The target is Protein F-93.

Target sequence: MKSTPFFYPEAIVLAYLYDNEGIATYDLYKKVNAEFPMSTATFYDAKKFLIQEGFVKERQERGEKRLYLTEKGKLFAISLKTAIETYKQIKKR

Starting nanobody, numbered sequentially along the chain: QVQLQESGGGLVQAGGSLRLSCAASGTLDNILFMGWYRQAPGKERELVASITILGTTNYADSVKGRFTISRDNAKNTVYLQMNSLKPEDTAVYYCAVLSFGPSGRGRFYLYWGQGTQVTVSS

Structure prediction before any mutation:
């Protein structure tokens, strides 16, 4: 975990899913990694945690694994997204 | 090891105001955000308002302009000022905290309060 000790990978991943339900898992990784660099191992560990704790679910659809928020995940995803967007604005310079 | 205690609920006439407080006790290292959620009978729990460690707020559309969330980081306390209350605001209000665990554990923890009843009579 690098450059963002304030935000853990699982918080970032959950936040990015807010506007991206149904996205293929690797496509979410690409979106996250573009702004918050992390290894694939880190990303997939964060996904595993989120599924295990009931924030996220994964379904096999049209030949790809796709990610969705659970009802629990929906309660928190927007607040995390807002926090991350605020952080990005503060750090833009 | 973390407990949240809500206070400030009660019965109030429509148009009135209430101020909810939620104090966190125990060991909290990094509070990512604190928020208020509500659940009316027969309905799903919903976000009312949240405030992040950076001070950014989020509000449900149904309460925008009437409710204000604020926090005191030194006390680990969040407040919800509820003005112009309507009967449809009647619900149990829950405080929630999302915090990262102690020293290098790396996982966030979700804590809920036990709830405080708000009843708005017409």
């Amino acid at each position: 975990m690098k450059s963002t000790p304030f935000f853990y990978p699982e918080a970032i991943v959950l936040a990015y899913l807010y506007d991206n339900e149904g996205i293929a898992t690797y496509d979410l990784y690409k979106k996250v990694n573009a702004e918050f660099p992390m290894s694939t191992a880190t990303f997939y560990d964060a996904k595993k945690f989120l599924i295990q704790e009931g924030f996220v679910k994964e379904r096999q659809e049209r030949g790809e694994k796709r990610l969705y928020l659970t009802e629990k995940g929906k309660l928190f995803a927007i607040s995390l997204k807002t926090a991350i967007e605020t952080y990005k604005q503060i750090k833009k310079r | 090891q973390v407990q949240l205690q809500e206070s400030g609920g009660g019965l109030v006439q429509a148009g009135g105001s209430l101020r909810l407080s939620c104090a966190a006790s125990g060991t909290l290292d990094n509070i990512l955000f604190m928020g208020w959620y509500r659940q009316a009978p027969g309905k799903e729990r919903e976000l009312v308002a949240s405030i992040t460690i950076l001070g950014t707020t989020n509000y449900a559309d149904s309460v925008k302009g009437r409710f204000t969330i604020s926090r005191d980081n030194a006390k680990n306390t969040v407040y919800l000022q509820m003005n112009s209350l309507k009967p449809e605001d009647t619900a149990v209000y829950y405080c929630a905290v999302l915090s990262f665990g102690p020293s290098g554990r790396g996982r966030f923890y979700l804590y809920w309060g036990q709830g405080t009843q708000v009843t708005v009579s017409s």

All structures and effects on binding described here are computed estimates, not measurements.

## Mutant 1: T52L/T56V

In the binder's CDR2, T52 packs against target A83, while T56 touches target T82 and hydrogen-bonds to T86. With T52L/T56V, predicted affinity falls. Both new residues keep the packing, but valine has no hydroxyl for the hydrogen bond, and binder L54 loses target Y87. Either loss may contribute.

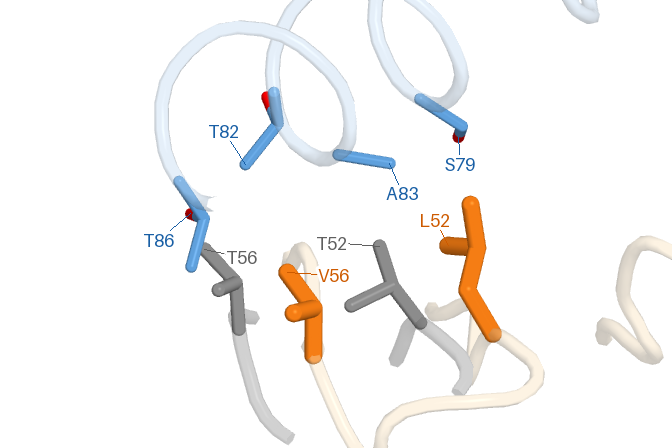
T52L/T56V near target S79, T82, A83 and T86, with old side chains gray, new ones orange and target residues blue. Each close-up shows one of several predicted models, with close polar atoms joined by dashes; the text counts only contacts that most of the models share.

## Mutant 2: T52L/F100M

T52L is paired with a mutation of CDR3 F100, which rests on target Y8. This mutant has lower predicted affinity than the incumbent, still the starting design. M100 keeps Y8, and L52 adds target S79. However, binder L54 loses target T86 and I90, and T56 loses its hydrogen bond, suggesting a disturbed CDR2.

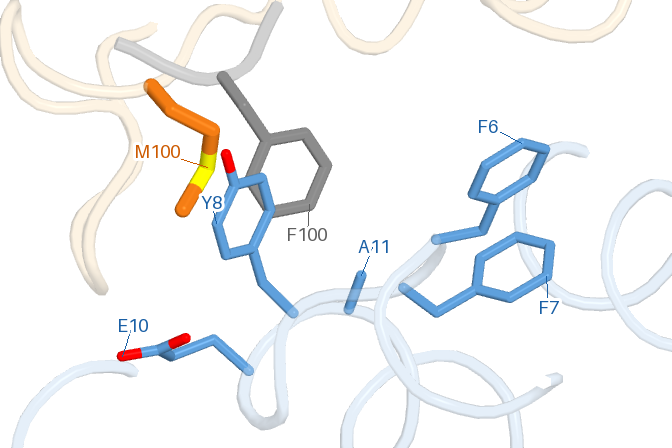
F100M near target F6, F7, Y8, E10 and A11.

## Mutant 3: S50Y/T56Y

CDR2 residues S50 and T56 hydrogen-bond to target S79 and T86, respectively. Once both become tyrosine, the binder is predicted to bind far more loosely. No reliable pose emerges, perhaps because two large rings cannot fit where small side chains lay against the target helix.

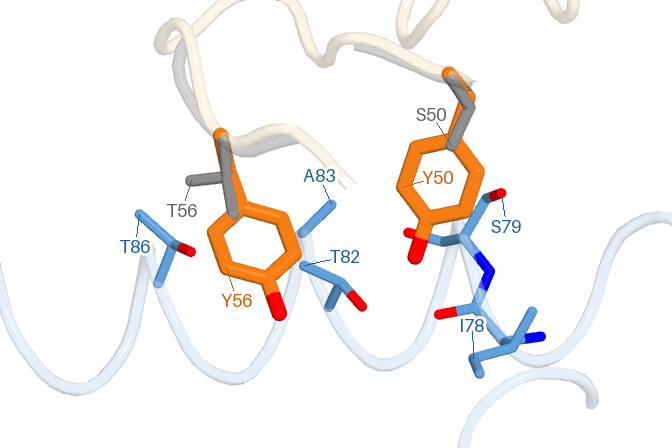
S50Y/T56Y laid onto the earlier pose, near target I78, S79, T82, A83 and T86.

## Mutant 4: L98F/F100M

In CDR3, L98 contacts target L80, and F100 contacts target Y8. With L98F/F100M, modelled affinity rises, and this mutant becomes the incumbent. F98 spans target F76 and L80, while M100 reaches target F7 and A11 as well as Y8. A larger ring and a flexible chain plausibly fill this hydrophobic surface better, though neither mutation is tested alone.

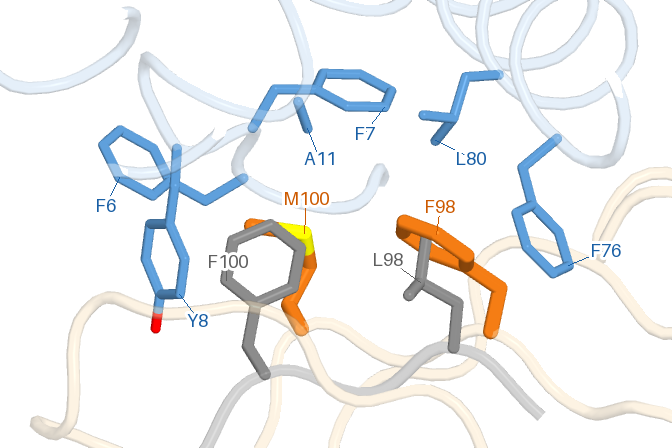
L98F/F100M near target F6, F7, Y8, A11, F76 and L80.

## Mutant 5: N30S/T52L

CDR1 N30 grazes target F6, and binder T52 now packs against target T82 and A83. Predicted affinity for N30S/T52L is far below the incumbent's. S30 makes no stable contact, while L52 keeps both partners. Binder T56 loses its hydrogen bond and N58 loses target I78, but these modest changes hardly explain so large a drop.

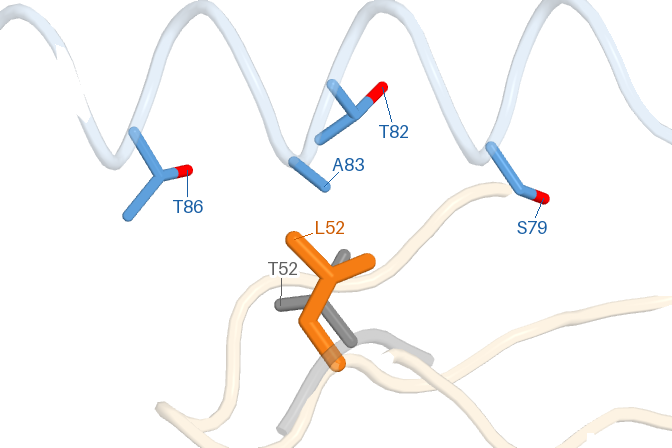
T52L near target S79, T82, A83 and T86.

## Mutant 6: T56V/L110V

Binder T56 touches target T82 and hydrogen-bonds to T86, while CDR3 L110 lies against target F76. Once both become valine, the binder is expected to bind more tightly, and both mutations are carried forward. V56 keeps T82 and V110 keeps F76. The hydrogen bond is evidently dispensable here, although the contacts do not explain the gain.

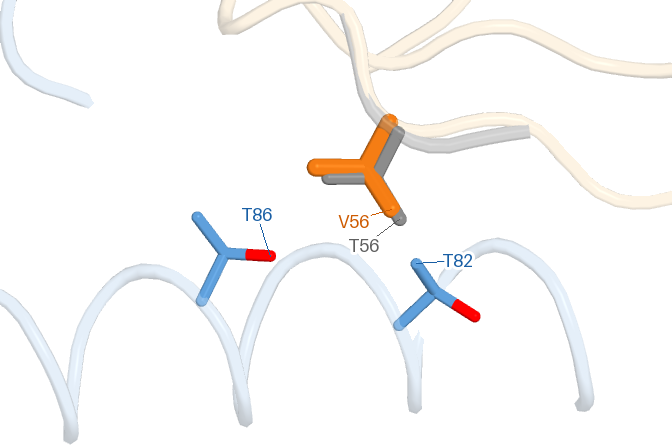
T56V near target T82 and T86.

## Mutant 7: V56Q/V110F

The incumbent's V56 and V110 contact target T82 and F76, respectively. With V56Q/V110F, predicted affinity falls sharply. Q56 adds target T86, and F110 adds target F55 and K72. Extra contacts therefore need not help, and one or both sites may prefer a compact side chain.

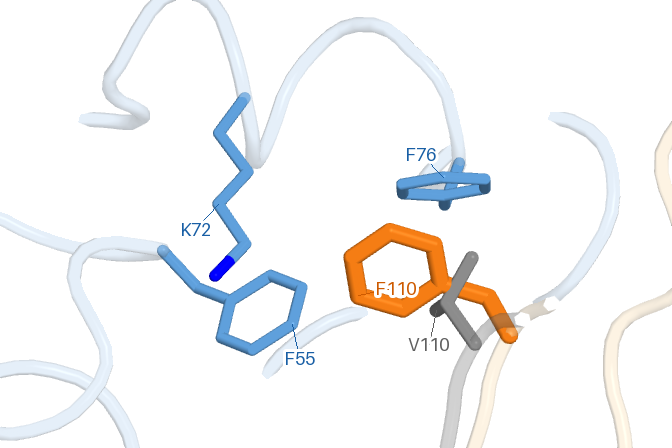
V110F near target F55, K72 and F76.

## Mutant 8: D29P/S50N

CDR1 D29 only brushes target K2, while binder S50 hydrogen-bonds to target S79. D29P/S50N has much lower computed affinity than the incumbent. N50 retains the bond, P29 has no lasting contact, and binder T52 loses target T82. Proline may constrain CDR1 unfavorably, or asparagine may be too large at position 50.

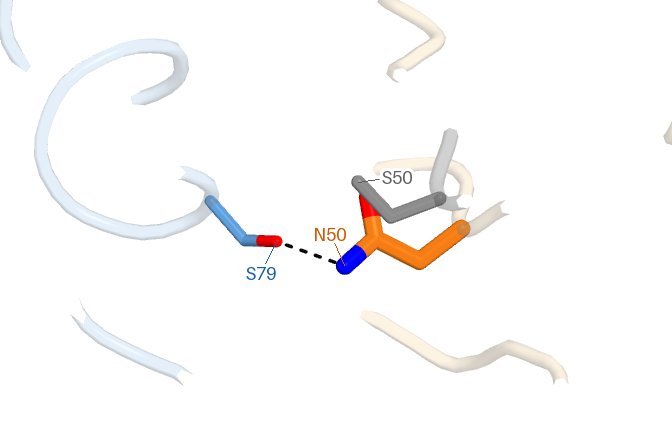
S50N near target S79.

## Mutant 9: F33L/R107L

CDR1 F33 covers target F76, S79 and L80. CDR3 R107 packs against target E10 and F49 and forms salt bridges with E10 and D45. Once both become leucine, predicted binding is far looser. The pose shifts, leaving L33 on target T82 and L107 on target Y8. Losing an aromatic anchor and the charge pairing together probably unseats the binder.

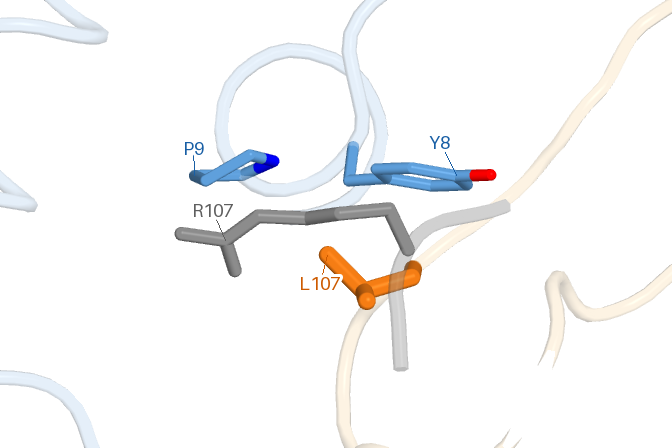
R107L near target Y8 and P9, with the old binder laid onto the new pose.

## Mutant 10: R107K/F108D

Beside the salt-bridging R107, binder F108 nestles among target E10, A11, F49, L50 and F55. With R107K/F108D, predicted affinity falls. The pose moves, K107 merely skims target E53, and D108 finds no stable partner. A carboxylate likely suits this largely hydrophobic pocket poorly, and lysine's charge does not preserve the salt bridges in this pairing.

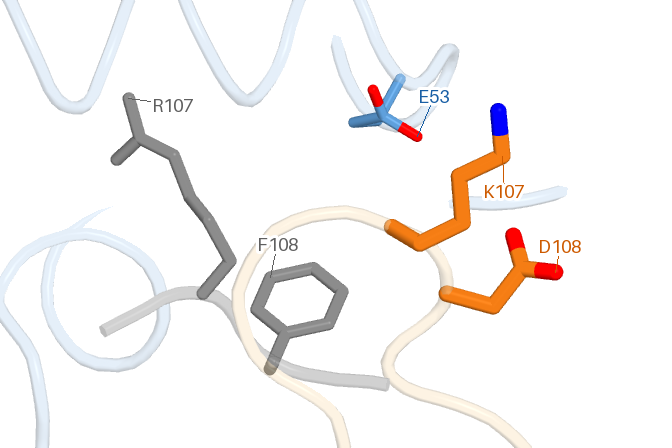
R107K/F108D near target E53, with the old binder laid onto the new pose.

## Mutant 11: G106T/V110R

In CDR3, G106 lightly touches target Y8 and E10, and V110 packs against target F76. This mutant's modelled affinity is far lower than the incumbent's. T106 has no persistent contact. R110 keeps F76 but sits near target K72, where like charges probably repel, and framework W112 loses target L75.

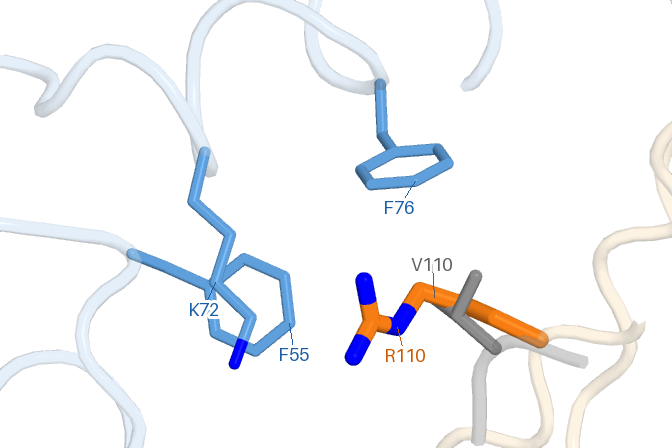
V110R near target F55, K72 and F76.

## Mutant 12: M100A/G106V

Binder M100 contacts target F6, F7, Y8 and A11, while G106 lies at the margin of target Y8 and E10. Once M100A/G106V is introduced, the binder is predicted to bind more loosely. A100 retains only Y8, and V106 makes no stable contact. Alanine probably leaves the hydrophobic patch underfilled, and replacing glycine may also strain the loop.

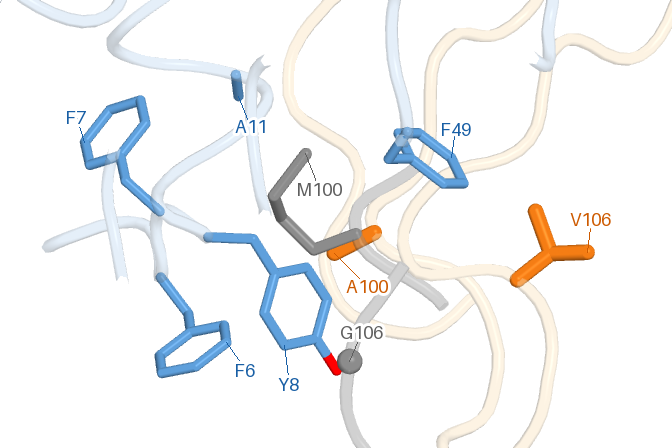
M100A/G106V near target F6, F7, Y8, A11 and F49.

## Mutant 13: L54F/F108Y

CDR2 L54 rests on target T86 and I90, and binder F108 occupies the pocket lined by target F49, L50 and F55. With L54F/F108Y, predicted affinity stays about where it was, and the incumbent is retained. F54 adds target A83 and Y87, while Y108 trades those three pocket residues for target Y8, keeping E10 and A11. Gains and losses may cancel.

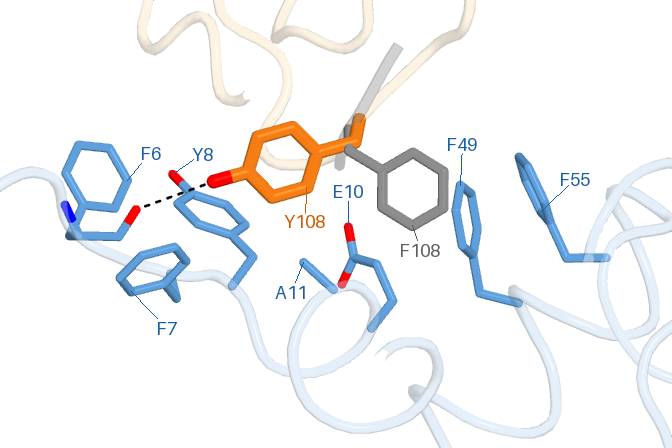
F108Y near target F6, F7, Y8, E10, A11, F49 and F55.

## Mutant 14: R107T/F108D

Binder R107 pairs with target E10 and D45, and F108 fills the adjacent pocket. R107T/F108D has lower predicted affinity than the incumbent. T107 only grazes target E53, and D108 is disengaged. The resemblance to mutant 10 suggests that, with aspartate at 108, the choice between lysine and threonine matters little.

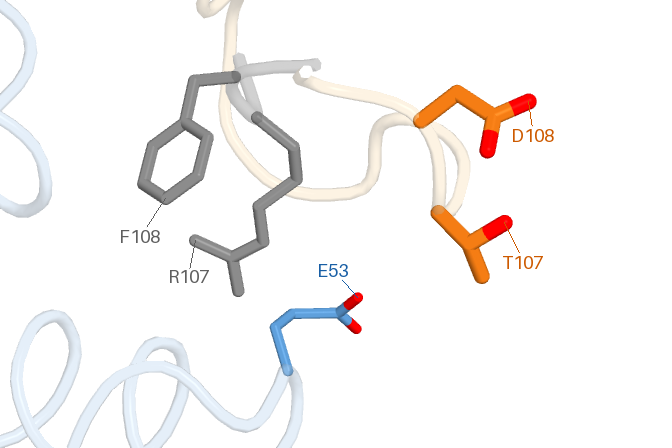
R107T/F108D near target E53, with the old binder laid onto the new pose.

## Mutant 15: L32V/T52L

CDR1 L32 contacts target P5 and F7, and binder T52 contacts target T82 and A83. Once L32V/T52L is introduced, predicted binding tightens, making this the incumbent. V32 keeps only F7, and L52 keeps both partners. Binder N30 gains target T4, while I31 packs on target M1 and forms a backbone hydrogen bond with K2. The smaller valine may let CDR1 settle against the target's N-terminus. T52L accompanied three earlier declines, so its contribution is uncertain.

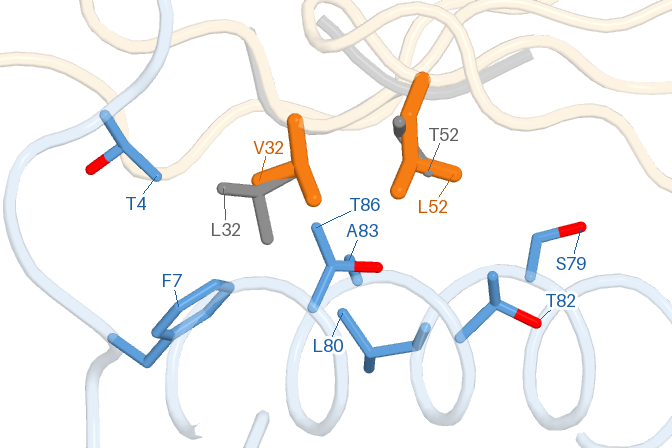
L32V/T52L near target T4, F7, S79, L80, T82, A83 and T86.

## Mutant 16: G104A/R107E

The backbone of CDR3 G104 hydrogen-bonds to target Y8, and R107 bridges target E10 and D45. With G104A/R107E, computed affinity drops steeply. A104 loses its contact, E107 scarcely reaches Y8, and binder N30 and I31 lose their packing. The two acidic target residues presumably repel the glutamate.

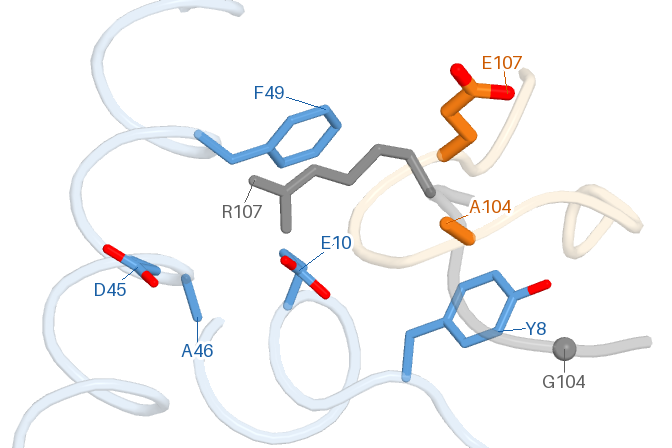
G104A/R107E near target Y8, E10, D45, A46 and F49.

## Mutant 17: F33L/R107H

Binder F33 lies across target F76, S79 and L80, and R107 engages target E10, D45 and F49. This mutant's predicted affinity is far below the incumbent's. In a shifted pose, L33 only brushes S79 and H107 retains just F49. Histidine, shorter and mostly neutral, is probably a poor substitute for arginine, though the missing phenylalanine may matter as much.

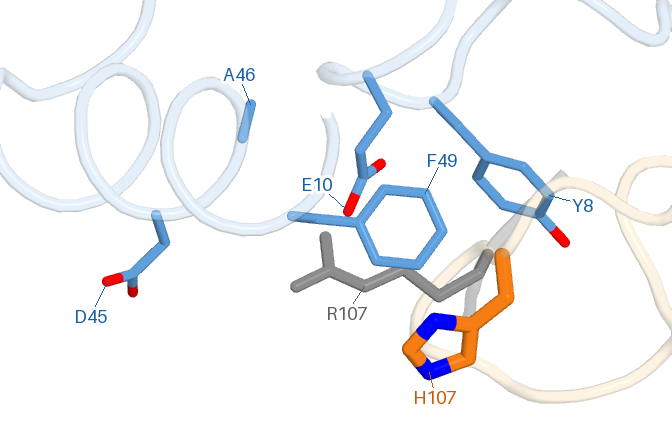
R107H near target Y8, E10, D45, A46 and F49.

## Mutant 18: I31Q/R107I

CDR1 I31 holds target M1 and K2, while R107 supplies the salt bridges. Once I31Q/R107I is introduced, the binder is expected to bind far more loosely. I107 preserves packing on target E10 and F49 but cannot pair with the acids, and Q31 lets go of the N-terminus. Packing alone seems insufficient at 107, although both mutations may contribute.

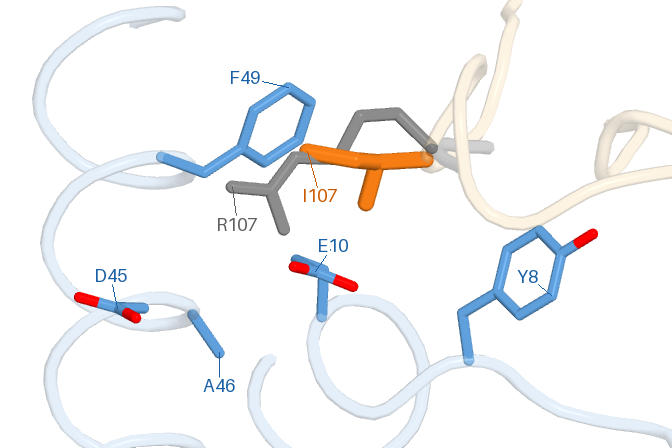
R107I near target Y8, E10, D45, A46 and F49.

## Mutant 19: F33S/S50N

Binder F33 and S50 meet at target S79, with F33 also covering target F76 and L80. With F33S/S50N, predicted affinity falls sharply. No dependable pose is found, so contacts cannot be assigned. Serine would leave the hydrophobic surface uncovered, and asparagine may crowd S79.

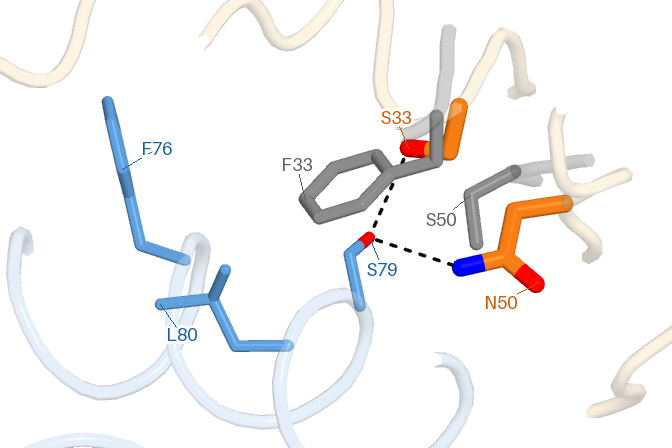
F33S/S50N near target F76, S79 and L80.

## Final design

The best design is mutant 15, carrying L32V/T52L/T56V/L98F/F100M/L110V. It is predicted to bind far better than the start, with a confidently modelled interface.

Final sequence: QVQLQESGGGLVQAGGSLRLSCAASGTLDNIVFMGWYRQAPGKERELVASILILGVTNYADSVKGRFTISRDNAKNTVYLQMNSLKPEDTAVYYCAVFSMGPSGRGRFYVYWGQGTQVTVSS

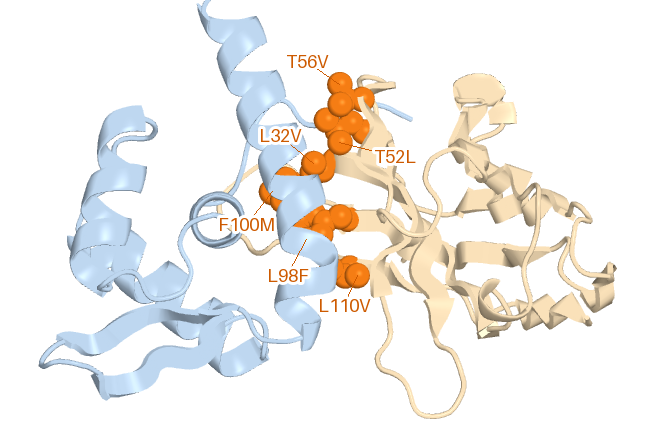
The final complex, with target pale blue, binder pale orange and side chains that differ from the start as orange spheres.

The predictions favor hydrophobic coverage of target L75, F76 and L80, supplied by binder F33, F98, a compact V110, and framework Y37 and W112. They favor arginine at binder 107 opposite target E10 and D45, with an aromatic residue at 108, where phenylalanine fills the F49/L50/F55 pocket. The target's N-terminal stretch is best served by binder I31, a small hydrophobic V32 and a long, flexible M100. In CDR2, the favored arrangement is a small hydrogen-bonding S50 against target S79, with L52 and V56 against target T82.

The predictions disfavor acids at binder 107 or 108, positive charge at 110 near target K72, larger residues at 50 or 56, smaller ones at 33, alanine at 100, and replacement of G104 or G106. Because every mutant carries two mutations, these preferences remain inferences.